# Redesigning a minibinder against an NYN domain-containing protein

The target was an NYN domain-containing protein from Candidatus Nealsonbacteria bacterium.

Target sequence: MPSPEDLSFLAGFDRIVKEIAREIGEIVDVFIFLPPHLASIYGEDLYRAGFFIIVCPKVRDKAGEQIDTTDETLIRFGQRAIDELNITHLCLGSGDKDFGPLVRRATRKGLKIIIATASQQSLATELITLADRIFFYSPTE

Starting binder: MLLLLFSDEPQSVEAIERLARELVDDYAARAARVGVDDDDPRLVIVGPVREEDGGRRRLEFSYRRN

Here is the predicted structure of the unmutated complex.
Amino acid sequence: MPSPEDLSFLAGFDRIVKEIAREIGEIVDVFIFLPPHLASIYGEDLYRAGFFIIVCPKVRDKAGEQIDTTDETLIRFGQRAIDELNITHLCLGSGDKDFGPLVRRATRKGLKIIIATASQQSLATELITLADRIFFYSPTE
Amino acid sequence: MLLLLFSDEPQSVEAIERLARELVDDYAARAARVGVDDDDPRLVIVGPVREEDGGRRRLEFSYRRN
């Protein structure tokens, strides 16, 4: 059962999504990628908040190590969305350098790039260069 | 992790459904090749509740094992 801190965390997501949507002024579809245990905790509330929820299972690599698929799933979905949907902006909720190829793909398609991340220190240099807008958010100020 | 997609026209339900189906198919092909942890057998995509006036609709897709 979510704690009060968990409920405040959900409100933080809603706040930042609304802040970004207000600035862009376009129709937004929100996708949240979660491992199963987080989906069991937050899923109902995220669903009621109007998010698409993608529950990303863990898989085993060839060495038998259990691997989270959240980043990979977002990248695969994002690439297809960039290629197949009629979108104007792509906002990525991560500053991780591993998303560089996804963001470059969006740029080649003429999309405006928005990055939403916790801090400057968590933001890869390439993403800074590619972003048209960067939002910083934190559960607390 | 968040991904937001902006558009100047509403995305069709069919377009989102196709992307969701492709993602499920990719996962099923991977599971057939390398196996999936039995305790967490599926990729599930659940869309938002859509308001009649706002144009939102519920979408739900899954791959699962028995």

All structures and binding outcomes here were predicted by computation rather than measured.

## Round 1: S7L+G47K

Binder S7, on the first strand, made a backbone hydrogen bond with target I27, while G47, on the second, grazed target Y47, F51 and F52. The variant underperformed badly in silico, leaving the starting design as the incumbent, the running best on which swaps were made. No reliable binding arrangement emerged, so contacts could not explain the loss.

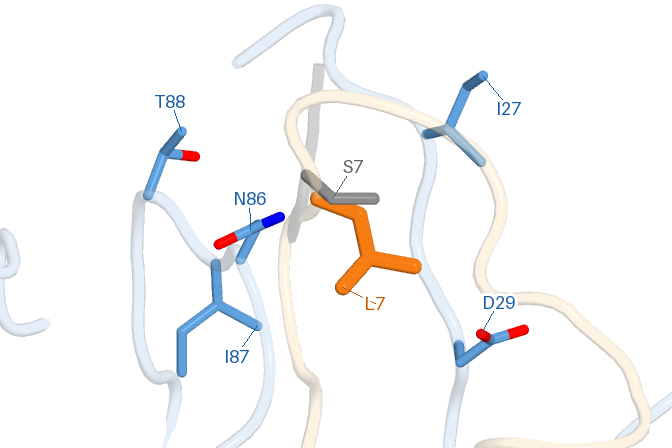
Binder S7L near target I27, D29 and N86, with the old side chain gray, the new one orange and target residues blue. Only one of the repeated predictions is pictured each time, with dashes for its possible hydrogen bonds; the description keeps to bonds found in a majority of the models.

## Round 2: L5F+G35D

Binder L5 paired its backbone with target D29 and nestled against F31, I87 and L90; binder G35, in a loop, brushed target R60. These swaps underperformed the incumbent in silico. Again the binder could not be placed with confidence. A rigid ring may have been too bulky for the leucine's site, though the aspartate could also have been responsible.

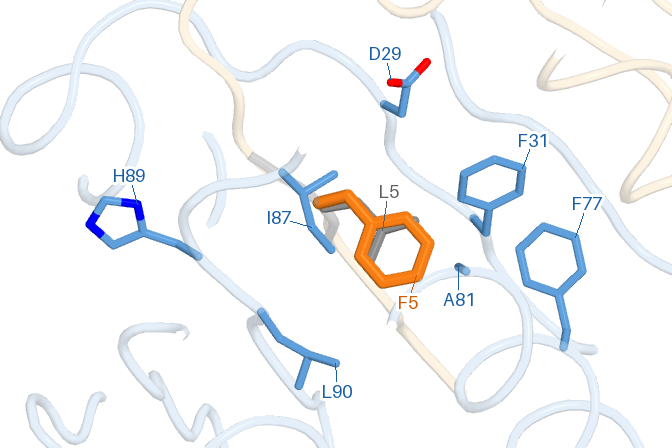
Binder L5F among target F31, I87 and L90.

## Round 3: L5M+E9M

Binder L5 was changed at the same hydrophobic site, along with loop residue E9, which scarcely reached target I27. In silico, the pair underperformed. M9 stayed peripheral, while M5 made only glancing contacts, without leucine's packing or backbone bond. Flexible methionine probably seated the strand less well.

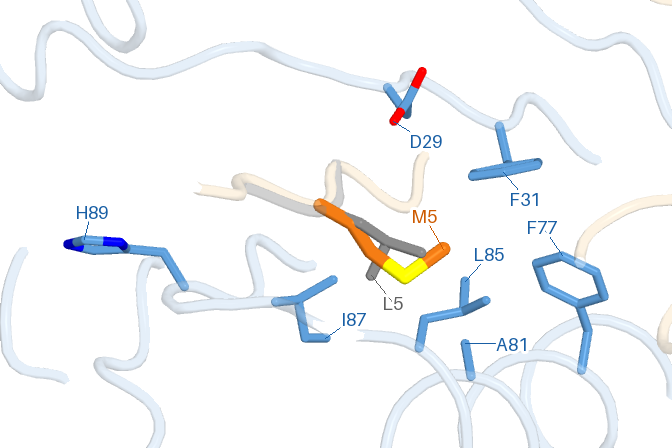
Binder L5M with target D29, F31 and I87.

## Round 4: L19V+I45G

L19, on the binder's helix, lay against target F77, R80, A81, E84 and L85, and I45, on its second strand, against target I54. The variant roughly matched the incumbent in silico and was not kept. V19 held the same patch except E84, while G45 hardly met the target. A smaller hydrophobe at 19 and a missing side chain at 45 both seemed tolerable.

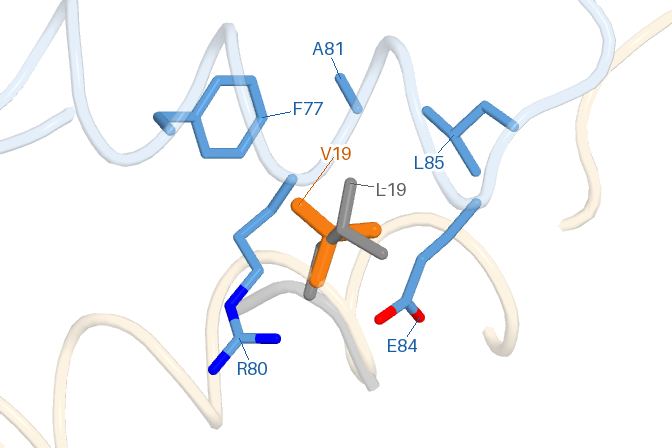
Binder L19V facing target F77, A81 and L85.

## Round 5: D37V+V44K

Binder loop residue D37 formed a salt bridge with target R60, and second-strand V44 both paired with and leaned on target V55. Predicted performance hardly moved, so the incumbent stayed. V37 traded the bridge for a backbone bond to target K58 and packing against K58, V59, R60 and Q66. K44 preserved valine's contacts, suggesting that the backbone mattered more than the side chain there.

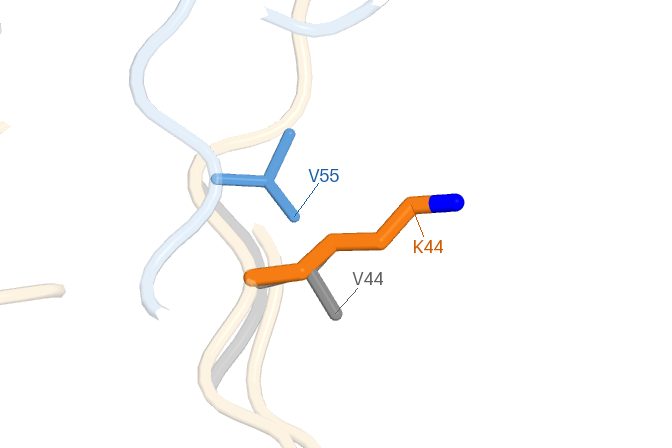
Binder V44K beside target V55.

## Round 6: R50N+R58F

R50, on the binder's second strand, was salt-bridged to target D29, and R58, on its third, rested on target Y47. The result was about level in silico, and neither swap was retained. N50 had no stable partner, while F58 still met Y47. The bridge may have been worth little, as is common when water competes for the charges.

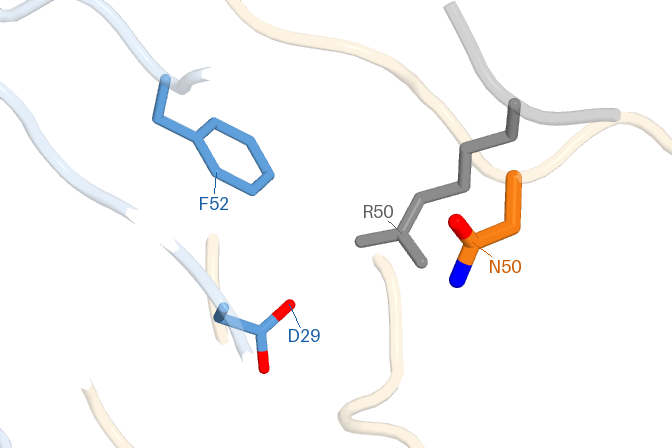
Binder R50N near target D29 and F52.

## Round 7: Q11F+V44T

Binder Q11, in the loop before the helix, touched target L85 and hydrogen-bonded to the backbone of N86; binder V44 was paired with target V55. This variant outperformed the incumbent in silico and replaced it. F11 packed against target D29, L85 and I87, T44 kept valine's contacts, and binder V46 picked up packing with target I53. Covering the L85/I87 patch with a nonpolar ring was a plausible source of the gain, although neither swap was tested alone.

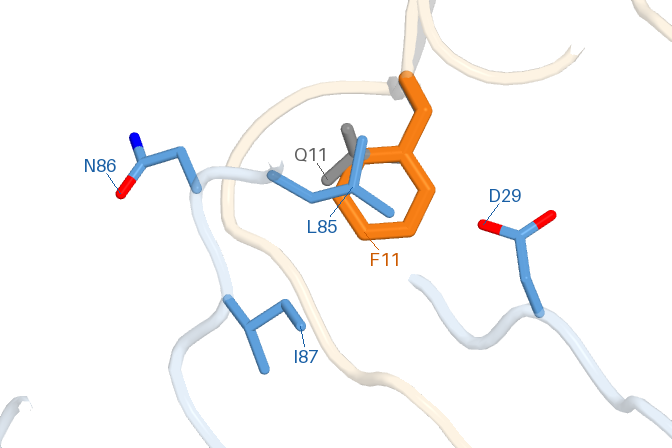
Binder Q11F with target D29, L85, N86 and I87.

## Round 8: F6I+L19Q

Binder F6, on the first strand, sat among target I20, A21, I24, E26, V28 and H89, while L19 covered the patch around target F77. The pair underperformed the new incumbent in silico. I6 kept its backbone bonds to target T88 and H89 but no longer reached I20, A21 or I24. Q19 hydrogen-bonded to target E84 and let go of F77 and A81. Lost hydrophobic contact at either site could explain the decline.

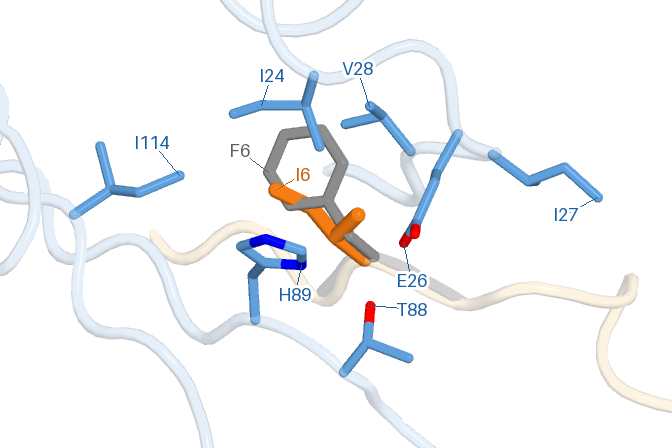
Binder F6I near target I24, V28 and H89.

## Round 9: F6M+E9S

Binder F6, whose ring reached the target helix bearing I20, was swapped together with E9, at the fringe of target I27. The design underperformed by a wide margin in silico. M6 retained target I20 and I24 but lost A21 and E26, and S9 remained marginal. The site probably preferred a broad aromatic ring, though some packing along the binder's second strand also disappeared.

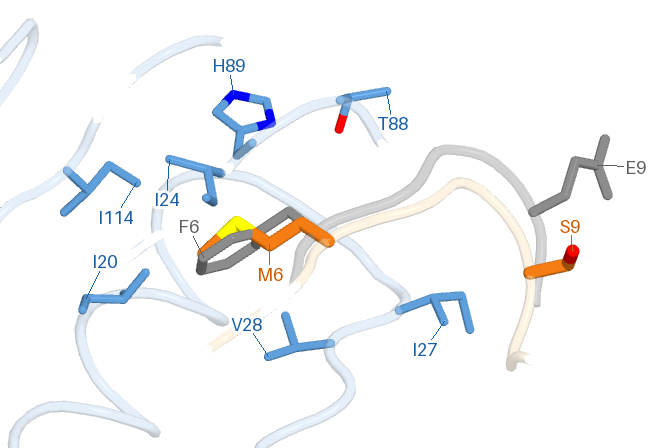
Binder F6M+E9S with target I20, I24, I27 and H89.

## Round 10: L23N+R30F

On the binder's helix, L23 contacted target I54, T73 and F77, and R30 formed a salt bridge with target E72. Together the swaps underperformed in silico. N23 stayed against F77 and hydrogen-bonded to its backbone but lost I54 and T73, while F30 lay against target T69 and E72. A short polar residue in a largely nonpolar site was a likely cost.

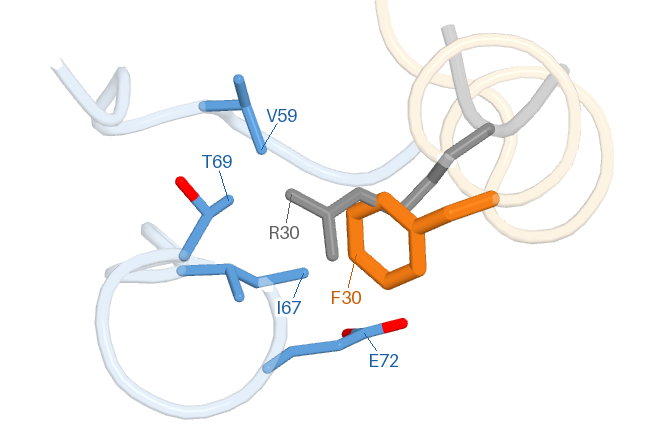
Binder R30F near target V59, I67, T69 and E72.

## Round 11: F11Y+V46W

Binder F11 covered target D29, L85 and I87; binder V46 touched target Y47 and I53, pairing with the latter's backbone. In silico, the variant underperformed severely. Y11 lost I87, whereas W46 kept valine's contacts and added target G43. The hydroxyl may have suited the nonpolar patch poorly, or tryptophan may have crowded the strand, but these modest contact changes did not explain so large a drop.

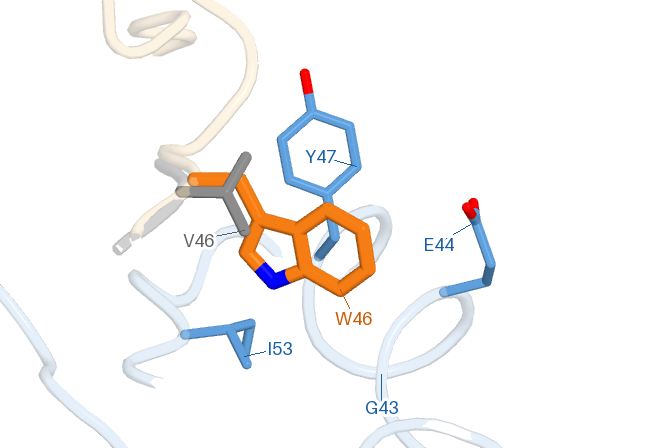
Binder V46W beside target G43, Y47 and I53.

## Round 12: A15K+R18Y

Early in the binder's helix, A15 skimmed target L85 and R18 was salt-bridged to target E84. The pair greatly underperformed the incumbent in silico. K15 packed against L85, but Y18 hardly engaged E84, and second-strand contacts shifted, with binder V46 losing its packing against target I53. Either the missing bridge or that rearrangement could have contributed.

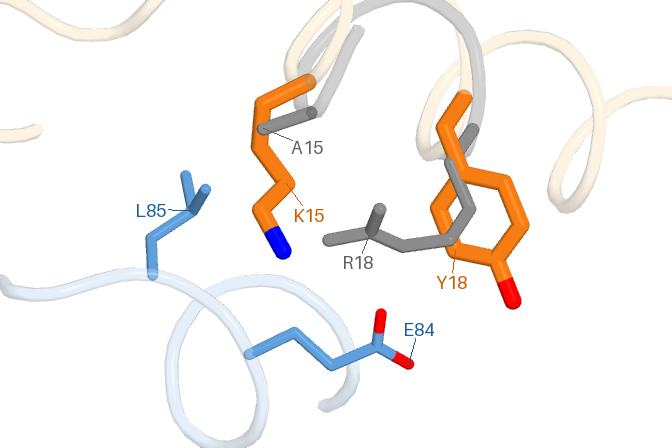
Binder A15K+R18Y opposite target E84 and L85.

## Round 13: L19E+Y27N

Binder L19 occupied the patch around target F77 and A81, and Y27, farther along the helix, rested on target P57. This design underperformed heavily in silico. E19 bridged to target R80 but abandoned F77 and A81 and sat near the like-charged E84. Binder R18 and E22 lost their salt bridges, and N27 only grazed P57. A charge at 19 probably disturbed both packing and the neighboring ion pairs, with the lost ring perhaps adding to the damage.

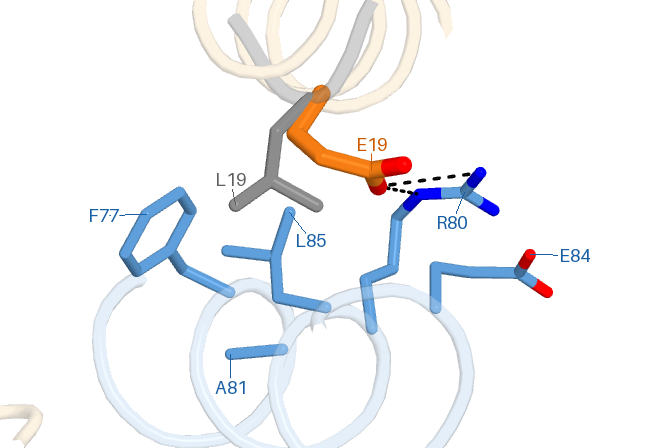
Binder L19E among target F77, R80, A81 and E84.

## Round 14: E22R+R30F

On the binder's helix, E22 bridged to target R80 while lying close to the negative E84, and R30 bridged to target E72. The combination outperformed in silico and became the incumbent. R22 now paired with E84, despite the nearby positive R80. F30 settled against target V59, I67 and T69, and binder V34 gained a backbone bond to target K62. Both the new ion pair and the nonpolar packing may have helped. R30F had also been in the losing pair of round 10, so its value could not be separated from that of its partners.

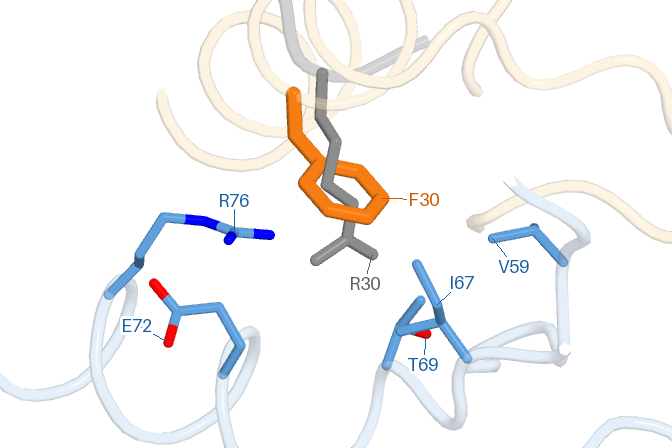
Binder R30F with target V59, I67, T69, E72 and R76.

## Round 15: L2A+L4Y

On the binder's first strand, L2 contacted target F13, V17 and I32, and L4 contacted target I20, V28, V30 and C91. The swaps underperformed the new incumbent sharply in silico. A2 managed only faint contacts and lost the backbone bond to target G93. Y4 left I20 and reached target F13, D14 and V17. The larger residue apparently could not compensate for the space vacated by its neighbor.

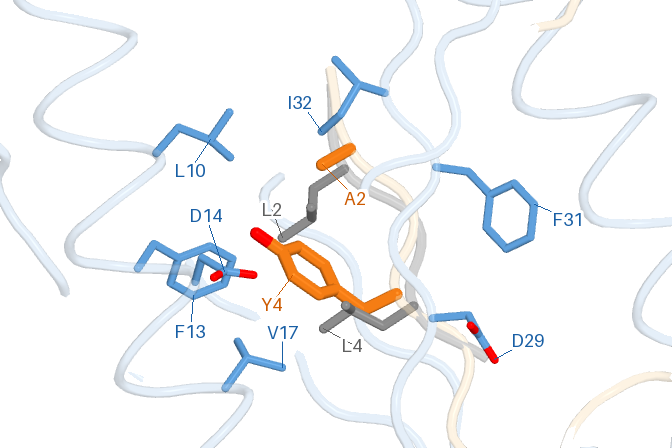
Binder L2A+L4Y near target F13, D14, V17 and I32.

## Round 16: L4Y+D8P

Binder L4, in its hydrophobic site by target I20, was changed alongside loop residue D8, which lay near the like-charged target E26. The variant underperformed markedly in silico. Y4 hydrogen-bonded to target D14 but again lost I20; P8 removed the charge clash and touched target N86. Two large losses sharing L4Y suggested that tyrosine fitted poorly, though proline may also have strained the loop.

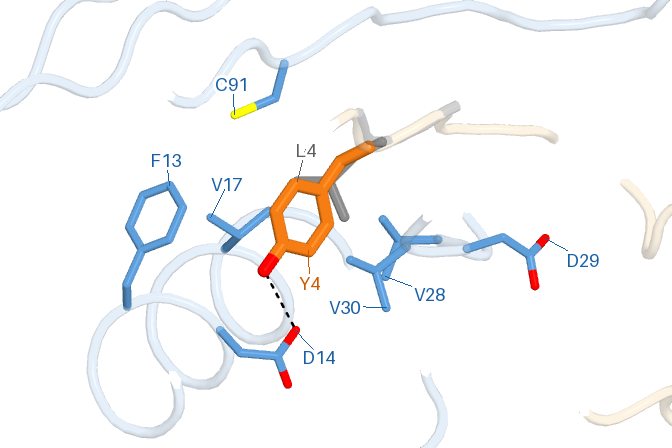
Binder L4Y with target D14, V17, V28 and C91.

## The best design and what the target wants

The best design came from round 14. It carried Q11F+E22R+R30F+V44T and far outperformed the start in silico, with a confidently predicted interface.

Final binder: MLLLLFSDEPFSVEAIERLARRLVDDYAAFAARVGVDDDDPRLTIVGPVREEDGGRRRLEFSYRRN

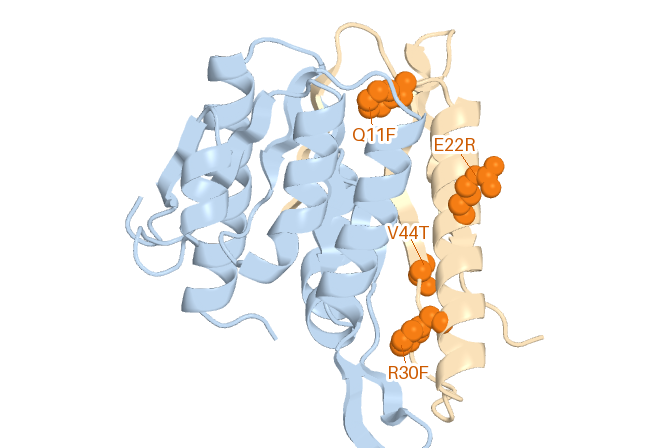
The whole final complex, with the target pale blue, the binder pale orange and side chains that differ from the start as orange spheres.

The predictions favored a binder whose first strand, residues 1 to 7, paired with the target's backbone and filled its hydrophobic sites, with leucines at 2 to 5 and phenylalanine at 6. Every variant that altered this strand underperformed, although each carried two swaps. The second strand paired through binder 44 and 46, and changes at 44, 45 and 50 were tolerated.

Elsewhere on the binder, the predictions favored phenylalanine at 11 against target L85 and I87, aliphatic side chains at 19 and 23 against target F77, and arginine at 22 together with phenylalanine at 30. They disfavored designs with polar residues at 19 or 23, tyrosine at 4 or a nonaromatic residue at 6, as well as the pairs F11Y+V46W and A15K+R18Y. Designs that gained a side-chain hydrogen bond or salt bridge at the expense of hydrophobic packing were consistently predicted to fare worse.